Designing an antibody Fv against a Caldimicrobium HMA domain-containing protein

The starting design is an antibody Fv, with residues numbered sequentially along each chain: VH: QVQLLESGGKLVKPGGSLRLSCAASGFTFSSYLMIWIRQAPGKGLEWISYIPEDGDQAIYADSLMGRFTISRDNAKNSLYLQMNSLRTEDTAVYYCAREDFYYDSSSGKLSYDLHWGQGTLVTVSS VL: DIVMTQSPLSLPVTPGEPASISCRSSQSLLLSEDNHQLEWYLQKPGQSPQLLIYLASERDSGVPDRFSGSGSGTDFTLKISRVEAEDAGVYYCMQSLVPPWTFGGGTKVEIK

Its target is an HMA domain-containing protein from Caldimicrobium, or possibly one domain of it: MEKIEIKVLGMTCEHCVKRVEKAILSTGKARNVKVDLTTGKVTFEKDESLSLEEIKNNIEMFGYKVEF

Computed backbone of the complex, before any changes:
């Protein structure tokens, strides 16, 4: 498992945190998702086969923006 | 308690336009993502669009891109769907829905819920 | 999009008899250990859908215990142990794992 940190812009509430957590977990190849609403930092562990582009796409479907 | 009331559904000719409204009450509207779902007569449920709390980054089903515009007015607790270039296959009951993500109290697992409005009928026919 | 396939399409039932509705997804609905993102809704005639089951097997508040959900991965079942007249309507499964949220085609339960 590879440890990842990304920044997610546009999160404004507690529901946003849960949406982002779900977007990452739903890949089936990530775990230990932590979302900091105040800073926009998101950390997780991913399988090496999971691309960061797939994670970005899943998060951005909710209208947020991902920065690497 | 939570109430969602859609309005504006009526008979429209193909190629026409129509605007639907959804009045929300019983919760802090500006804190929730809102959704439009439709159901053609005798058919199943189809997600069509949603709009985040701030209203700026709406998402649409691919088949509807460019014809429908979702919007919200948080000061008026209202959700809207502007429908243009209507087709007969757009005939449906249109539901307003509120999304909620929560941790289930009995299991602690991340869960999902929709609260549905009553629906408004749009008929597209010549 | 995750395709949800529901069967049967129509289910006439004699009051007091059991009913069983199948829902199959085109991919696993598992979010985390034993956490299946599948819901069951009932749409009674002339009404909007109402939640019955969430997390594949948990009954919503006020839902009678004759309703039970089970299954995992891609195969899910809703059972009604003894159907009552008020159970008539169309039952939908919904996946809430990945947007767009998608629904099964529905199962119309009719009381004979």
């Amino acid at each position: 498992m590879e440890k990842i940190e990304i920044k997610v812009l546009g999160m404004t509430c507690e529901h946003c945190v849960k949406r982002v957590e779900k977007a990452i977990l739903s890949t089936g190849k990530a775990r230990n998702v932590k979302v900091d609403l105040t800073t926009g930092k998101v950390t997780f562990e991913k399988d090496e086969s999971l691309s960061l582009e797939e994670i970005k796409n899943n998060i951005e479907m909710f209208g947020y923006k991902v920065e690497f | 308690q939570v109430q969602l009331l859609e309005s504006g559904g009526k008979l429209v000719k193909p190629g026409g336009s129509l605007r639907l409204s959804c009045a929300a009450s019983g919760f802090t509207f500006s804190s929730y993502l809102m959704i439009w779902i439709r159901q053609a007569p005798g058919k199943g449920l189809e997600w069509i669009s949603y709009i985040p709390e701030d209203g700026d980054q709406a998402i649409y089903a691919d088949s509807l891109m460019g014809r429908f515009t979702i919007s919200r007015d948080n000061a008026k607790n209202s959700l809207y769907l502007q429908m243009n270039s209507l087709r007969t296959e757009d005939t449906a009951v249109y539901y307003c829905a509120r999304e909620d993500f929560y941790y289930d109290s009995s299991s602690g697992k991340l869960s999902y819920d929709l609260h549905w409005g009553q629906g408004t009928l749009v008929t597209v026919s010549s | 999009d995750i395709v949800m396939t529901q069967s049967p399409l129509s289910l006439p039932v004699t009051p007091g008899e059991p009913a069983s509705i199948s829902c199959r997804s085109s991919q696993s609905l598992l979010l985390s250990e034993d956490n299946h993102q599948l819901e069951w809704y009932l749409q009674k005639p002339g009404q909007s859908p109402q939640l019955l089951i969430y997390l594949a097997s948990e009954r919503d508040s006020g839902v009678p215990d004759r309703f039970s959900g089970s299954g995992s991965g891609t195969d899910f079942t809703l059972k009604i142990s003894r159907v009552e007249a008020e159970d008539a309507g169309v039952y939908y499964c919904m996946q809430s794992l990945v947007p767009p949220w998608t629904f099964g085609g529905g199962t119309k339960v009719e009381i004979k």

All structures here are computer models, and all effects on binding are predicted from them, not measured.

The Fv sits against helical residues of the target and their neighbouring loops. Heavy E53 and heavy E99 form salt bridges with target R19, while heavy L33 and heavy F101 lie against it. Light Q37 and the backbone of light S96 hydrogen bond to target K22. Nearby, CDR-H2 and CDR-L3 meet a nonpolar patch at target M61, F62 and G63. This design is the first running best.

1. The first variant changes heavy P to F at position 52, in CDR-H2, and ranks about level with the start. Proline only grazes target F62, whereas the larger phenylalanine rests against target G63. The added contact brings no clear advantage by itself, and the mutation is not kept.

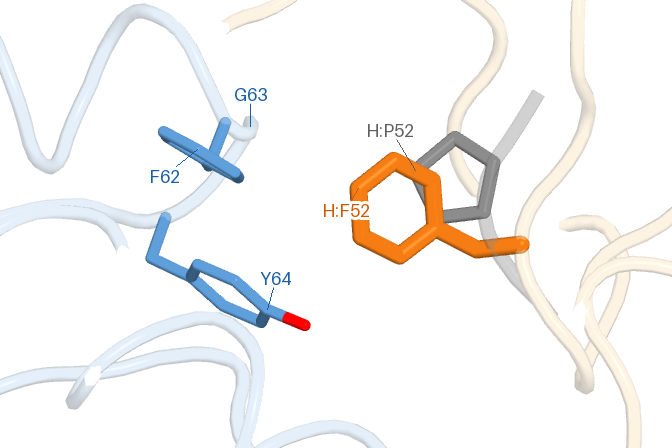
Heavy P to F at position 52 is shown near target F62, G63 and Y64, with the old side chain gray, the new one orange and target residues blue. Only one of the repeated predictions is pictured each time, with dashes for its possible hydrogen bonds; the text goes by what most predictions agree on, which may be fewer bonds.

2. With heavy L to N at position 33, in CDR-H1, the Fv is predicted to bind far worse. Leucine lies against target R19, but the asparagine variant cannot be placed reliably on the target. Arginine has a hydrocarbon stem as well as a charged tip, so a nonpolar neighbour probably suits it better than a small amide. Leucine stays.

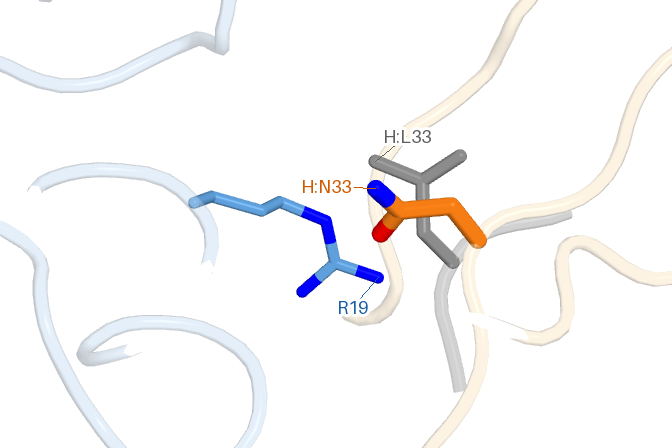
Heavy L to N at position 33 is shown beside target R19.

3. Heavy E to M at position 99, in CDR-H3, sharply decreases predicted affinity. Glutamate forms a salt bridge with target R19, which uncharged methionine cannot do, and the variant has no dependable binding arrangement. The charge pair appears to anchor the interface, and the start remains the running best.

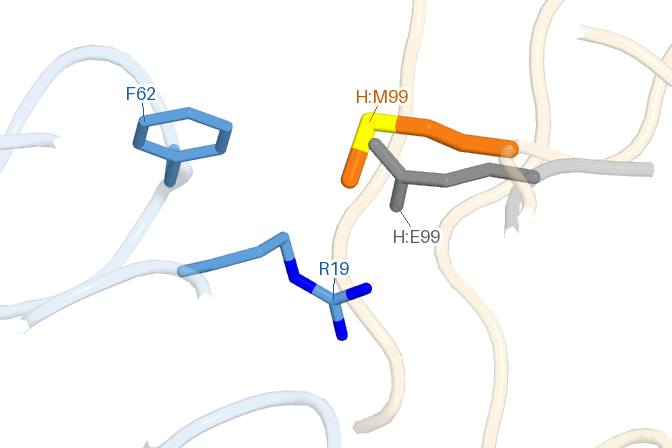
Heavy E to M at position 99 appears with target R19 and F62.

4. Light S to G at position 96, in CDR-L3, scores below the running best. The hydrogen bond to target K22 comes from the backbone and survives, and heavy S31 even gains contact with target C13. The contacts therefore do not explain the loss, though glycine may make the loop too flexible. Serine is retained.

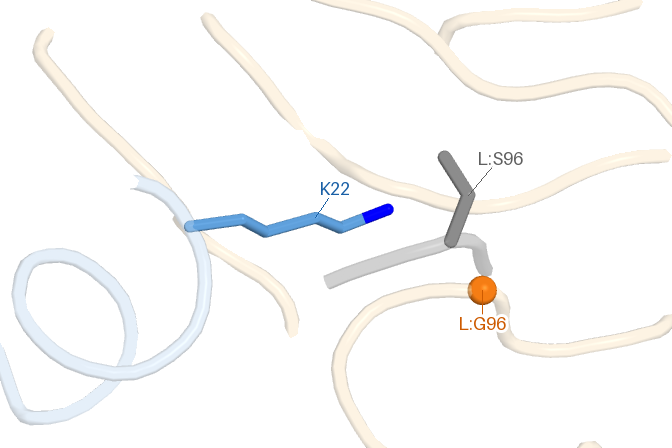
Light S to G at position 96 is drawn next to target K22.

5. Heavy Q to Y at position 57, in CDR-H2, gives a better predicted binder. Glutamine meets target G63, while tyrosine spreads across target M61, F62 and G63. Heavy L33 and heavy P52 also settle against target F62, although light W101 loses touch with it. A broad aromatic ring plausibly covers this nonpolar patch more fully. The variant becomes the running best.

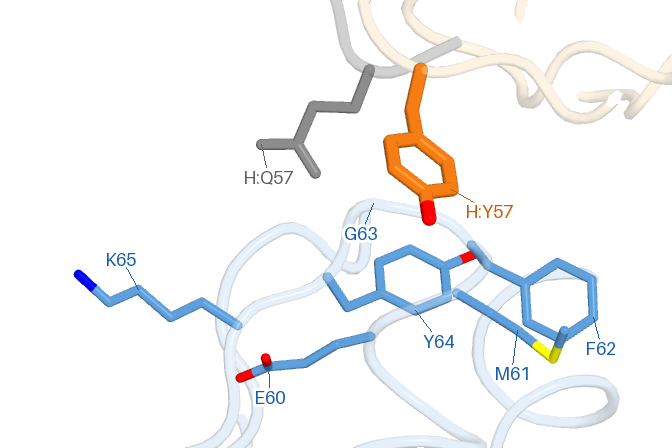
Heavy Q to Y at position 57 is shown along the target stretch from E60 to K65.

6. This variant combines heavy L to R at position 33, heavy E to Y at position 53 in CDR-H2, and light P to K at position 99 in CDR-L3. It ranks far lower and is dropped. In the running best, heavy L33 touches target R19 and F62, heavy E53 touches target C13 and pairs with target R19, and light P99 covers target M61 and F62. The variant's placement is uncertain. Removing an acid and adding positive charges near a basic surface is a likely problem, but the separate effects are unknown.

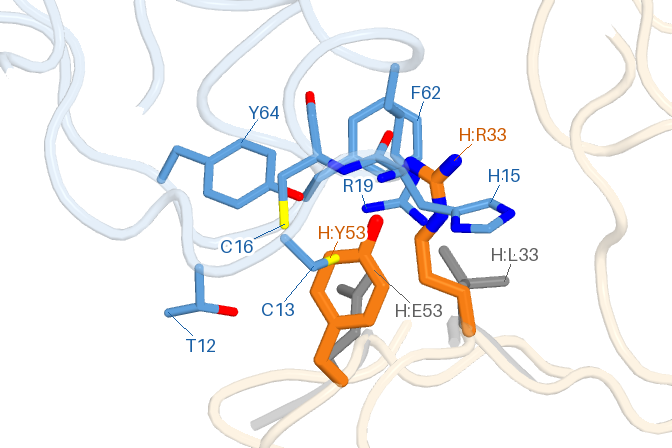
Heavy E to Y at position 53 and heavy L to R at position 33 are overlaid on the earlier pose, near target C13, H15, R19 and F62.

7. Heavy Y to L at position 32 in CDR-H1 comes with heavy Y to L at position 102 in CDR-H3 and light S to E at position 96. Predicted affinity decreases greatly, and none is kept. Heavy L32 still meets target H15, while heavy L102 gives up the tyrosine's faint contact with target K18. Light E96 keeps the backbone hydrogen bond to target K22 and adds a salt bridge to it. However, heavy F101 parts from target K22, heavy Y57 parts from target F62, and heavy Y103 loses its hydrogen bond to target E21. These losses may outweigh the new charge pair.

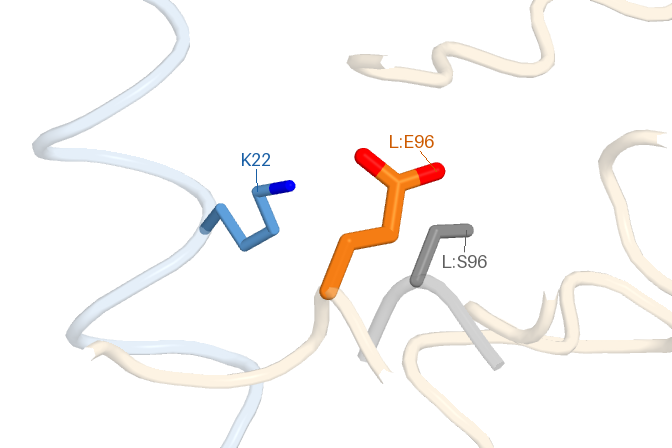
Light S to E at position 96 is shown with target K22.

8. Heavy L to W at position 110 in CDR-H3 joins two CDR-L1 mutations, light L to I at position 31 and light Q to R at position 37. The result is a much poorer predicted binder and is set aside. The original residues all touch target K22, with light Q37 hydrogen bonding to it, and no trustworthy pose emerges once they are replaced. Tryptophan may crowd the lysine and arginine may repel it, but this variant cannot separate those explanations.

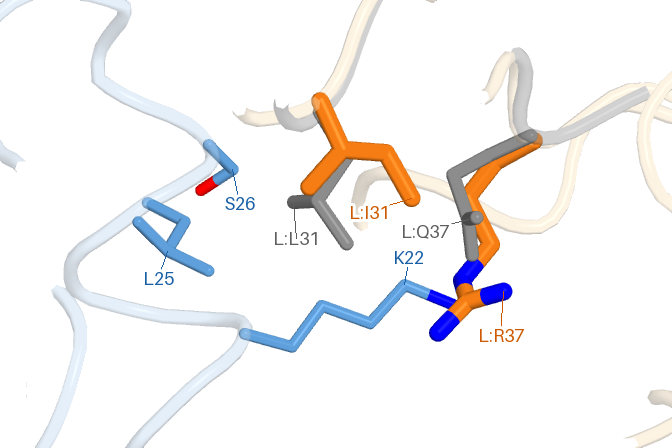
Light L to I at position 31 and light Q to R at position 37 are overlaid on the earlier pose, beside target K22, L25 and S26.

9. A variant with heavy Y to Q at position 32, heavy L to D at position 33 and heavy F to L at position 101 in CDR-H3 scores far below the running best. Between them, the old side chains cover target H15, K18, R19, K22 and F62; the new contacts cannot be assigned with confidence. Aspartate might seem a natural partner for target R19, but variant 2 suggests that losing nonpolar bulk at heavy position 33 is costly. No single mutation can be blamed, and none carries forward.

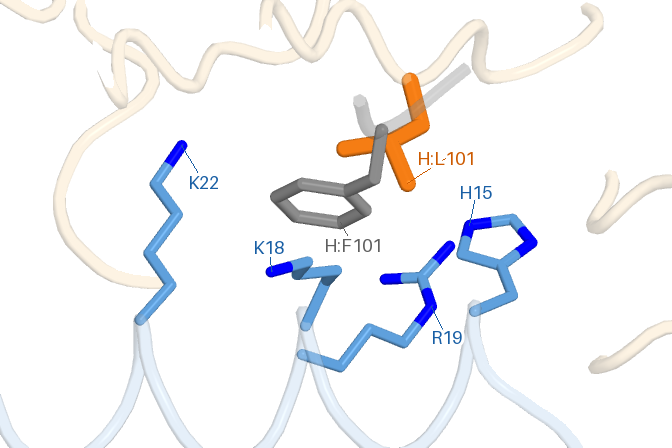
Heavy F to L at position 101 is drawn among target H15, K18, R19 and K22.

10. Together, heavy S to H at position 31 in CDR-H1, heavy Y to Q at position 32 and light L to W at position 31 rank far lower. Heavy H31 and heavy Q32 only skim target C13 and H15, respectively, where their predecessors sit snugly. Light W31 preserves contact with target K22, L25 and S26 and adds a hydrogen bond to the lysine's backbone. Despite some gains elsewhere, heavy L33 separates from target R19 and F62, and heavy P52 from target F62. Looser heavy-chain packing may be the cause, and the running best stands.

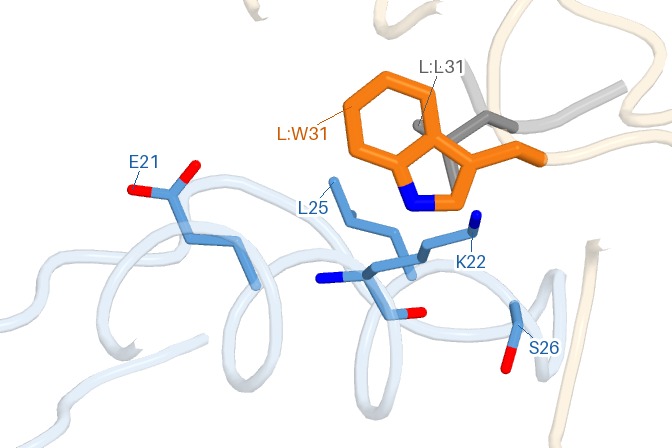
Light L to W at position 31 appears beside target E21, K22, L25 and S26.

11. Light L to H at position 31, made alone, yields a far poorer predicted binder. Histidine still reaches target K22 and L25 but misses target S26. Farther away, heavy L33 and heavy P52 lose target F62, and heavy Y57 loses target M61. The flat, polar ring seems to fit the helix less well than leucine and may shift the whole Fv. Leucine is kept.

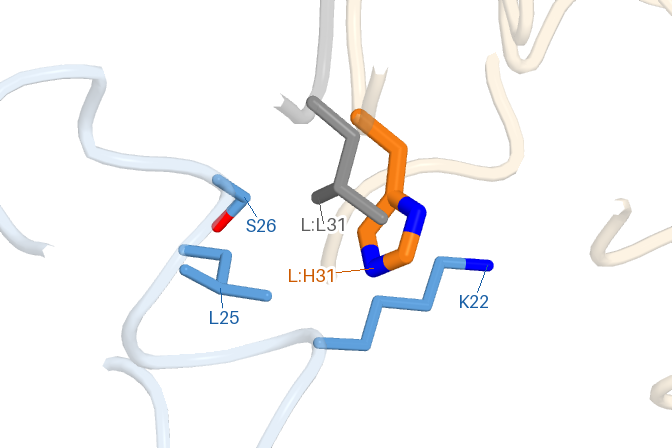
Light L to H at position 31 is shown against target K22, L25 and S26.

12. Heavy Y to T at position 32, heavy L to F at position 33 and heavy F to H at position 101 leave predicted affinity about unchanged. Heavy T32 loses target H15 and just brushes target R19, while heavy F33 maintains contact with target R19 and F62. Heavy H101 gives up target K18 but hydrogen bonds to target K22 and, through its backbone, to target H15. Heavy Y50 and heavy Y57 no longer rest on target F62. Gains and losses may cancel, and another nonpolar residue looks tolerable at heavy position 33 in this company. Variant 5 remains the running best.

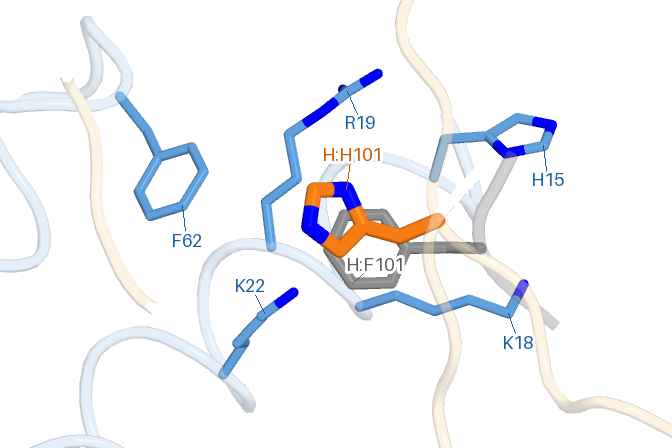
Heavy F to H at position 101 is drawn with target H15, K18, R19, K22 and F62.

13. With heavy P to F at position 52, heavy Y to Q at position 57 and heavy F to L at position 101, the Fv is predicted to bind better. Heavy F52 trades proline's contact with target F62 for target G63 and Y64. The restored heavy Q57 covers less than tyrosine but hydrogen bonds to the backbone of target G63, and light V98 now meets target M61 and F62. Heavy L101 keeps target K18 and R19 while releasing target K22. This sequence differs from variant 1 only at heavy position 101, so leucine appears to help when heavy F52 is present, perhaps because its smaller size lets the loops reseat. All three mutations enter the new running best.

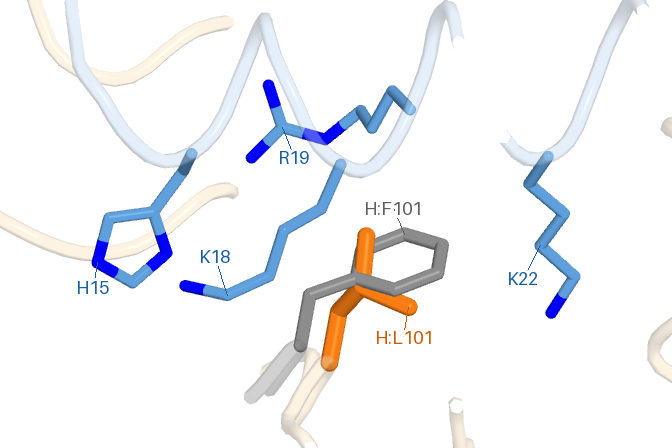
Heavy F to L at position 101 is shown facing target H15, K18, R19 and K22.

14. Heavy L to V at position 101 and heavy Y to F at position 103, both in CDR-H3, accompany light S to N at position 96. The variant scores far below the running best and is discarded. Before the change, heavy L101 lies along target K18 and R19, heavy Y103 hydrogen bonds to target E21, and the light S96 backbone bonds to target K22. Afterwards, the complex cannot be modelled reliably. Valine's shorter reach and phenylalanine's missing hydroxyl are plausible causes, though the asparagine could also contribute.

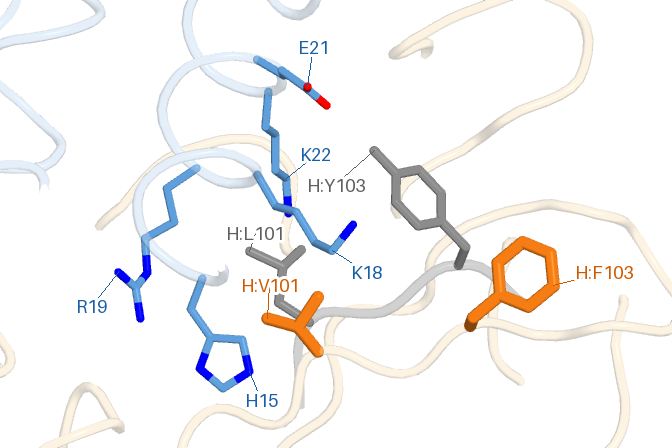
Heavy L to V at position 101 and heavy Y to F at position 103 appear with target H15, K18, R19, E21 and K22.

15. Heavy D to S at position 113, in CDR-H3, increases predicted affinity. Neither residue makes lasting contact with the target, yet heavy E53 gains a hydrogen bond to target H15 and heavy I59 comes against target F62. The effect is presumably indirect, perhaps through a change in loop shape once the charge is removed. The mutation is kept.

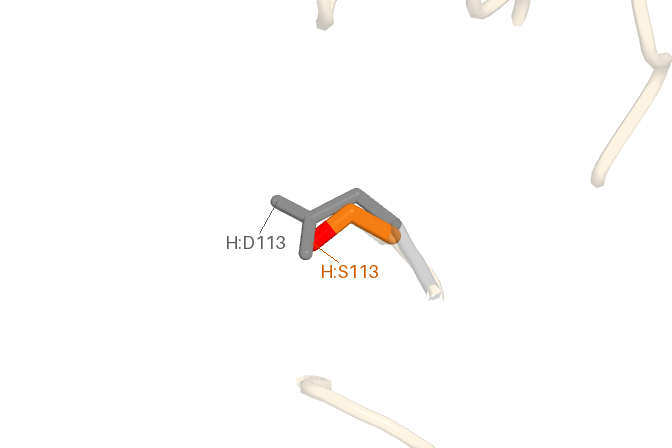
Heavy D to S at position 113 is shown with no target residue near enough to draw.

Variant 15 is the best overall and ranks far higher than the start. It carries heavy P to F at position 52, heavy F to L at position 101 and heavy D to S at position 113.

Its sequence is: VH: QVQLLESGGKLVKPGGSLRLSCAASGFTFSSYLMIWIRQAPGKGLEWISYIFEDGDQAIYADSLMGRFTISRDNAKNSLYLQMNSLRTEDTAVYYCAREDLYYDSSSGKLSYSLHWGQGTLVTVSS VL: DIVMTQSPLSLPVTPGEPASISCRSSQSLLLSEDNHQLEWYLQKPGQSPQLLIYLASERDSGVPDRFSGSGSGTDFTLKISRVEAEDAGVYYCMQSLVPPWTFGGGTKVEIK

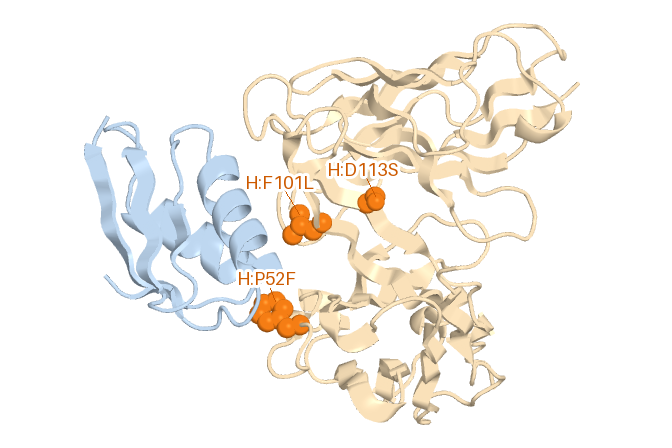
The whole final complex is shown with the target pale blue, the binder pale orange and side chains that differ from the start as orange spheres.

Against this target, the predictions favor surrounding target R19 with acids at heavy positions 53 and 99 and nonpolar side chains at heavy positions 33 and 101. Around target K22, they favor retaining light L31, light Q37, light S96 and heavy L110, with heavy Y103 offering its hydroxyl to target E21. The target patch from M61 to Y64 suits aromatic and other nonpolar residues, including heavy F52, heavy I59 and light V98. Away from the interface, serine is preferred to aspartate at heavy position 113.

Several of these preferences rest on combined mutations or modelled contacts alone. The clearest changes to avoid are removing the acid at heavy position 99, putting a polar residue at heavy position 33 or light position 31, and using glycine at light position 96. Extra positive charge near target R19 or K22 also looks unfavorable, though less certainly.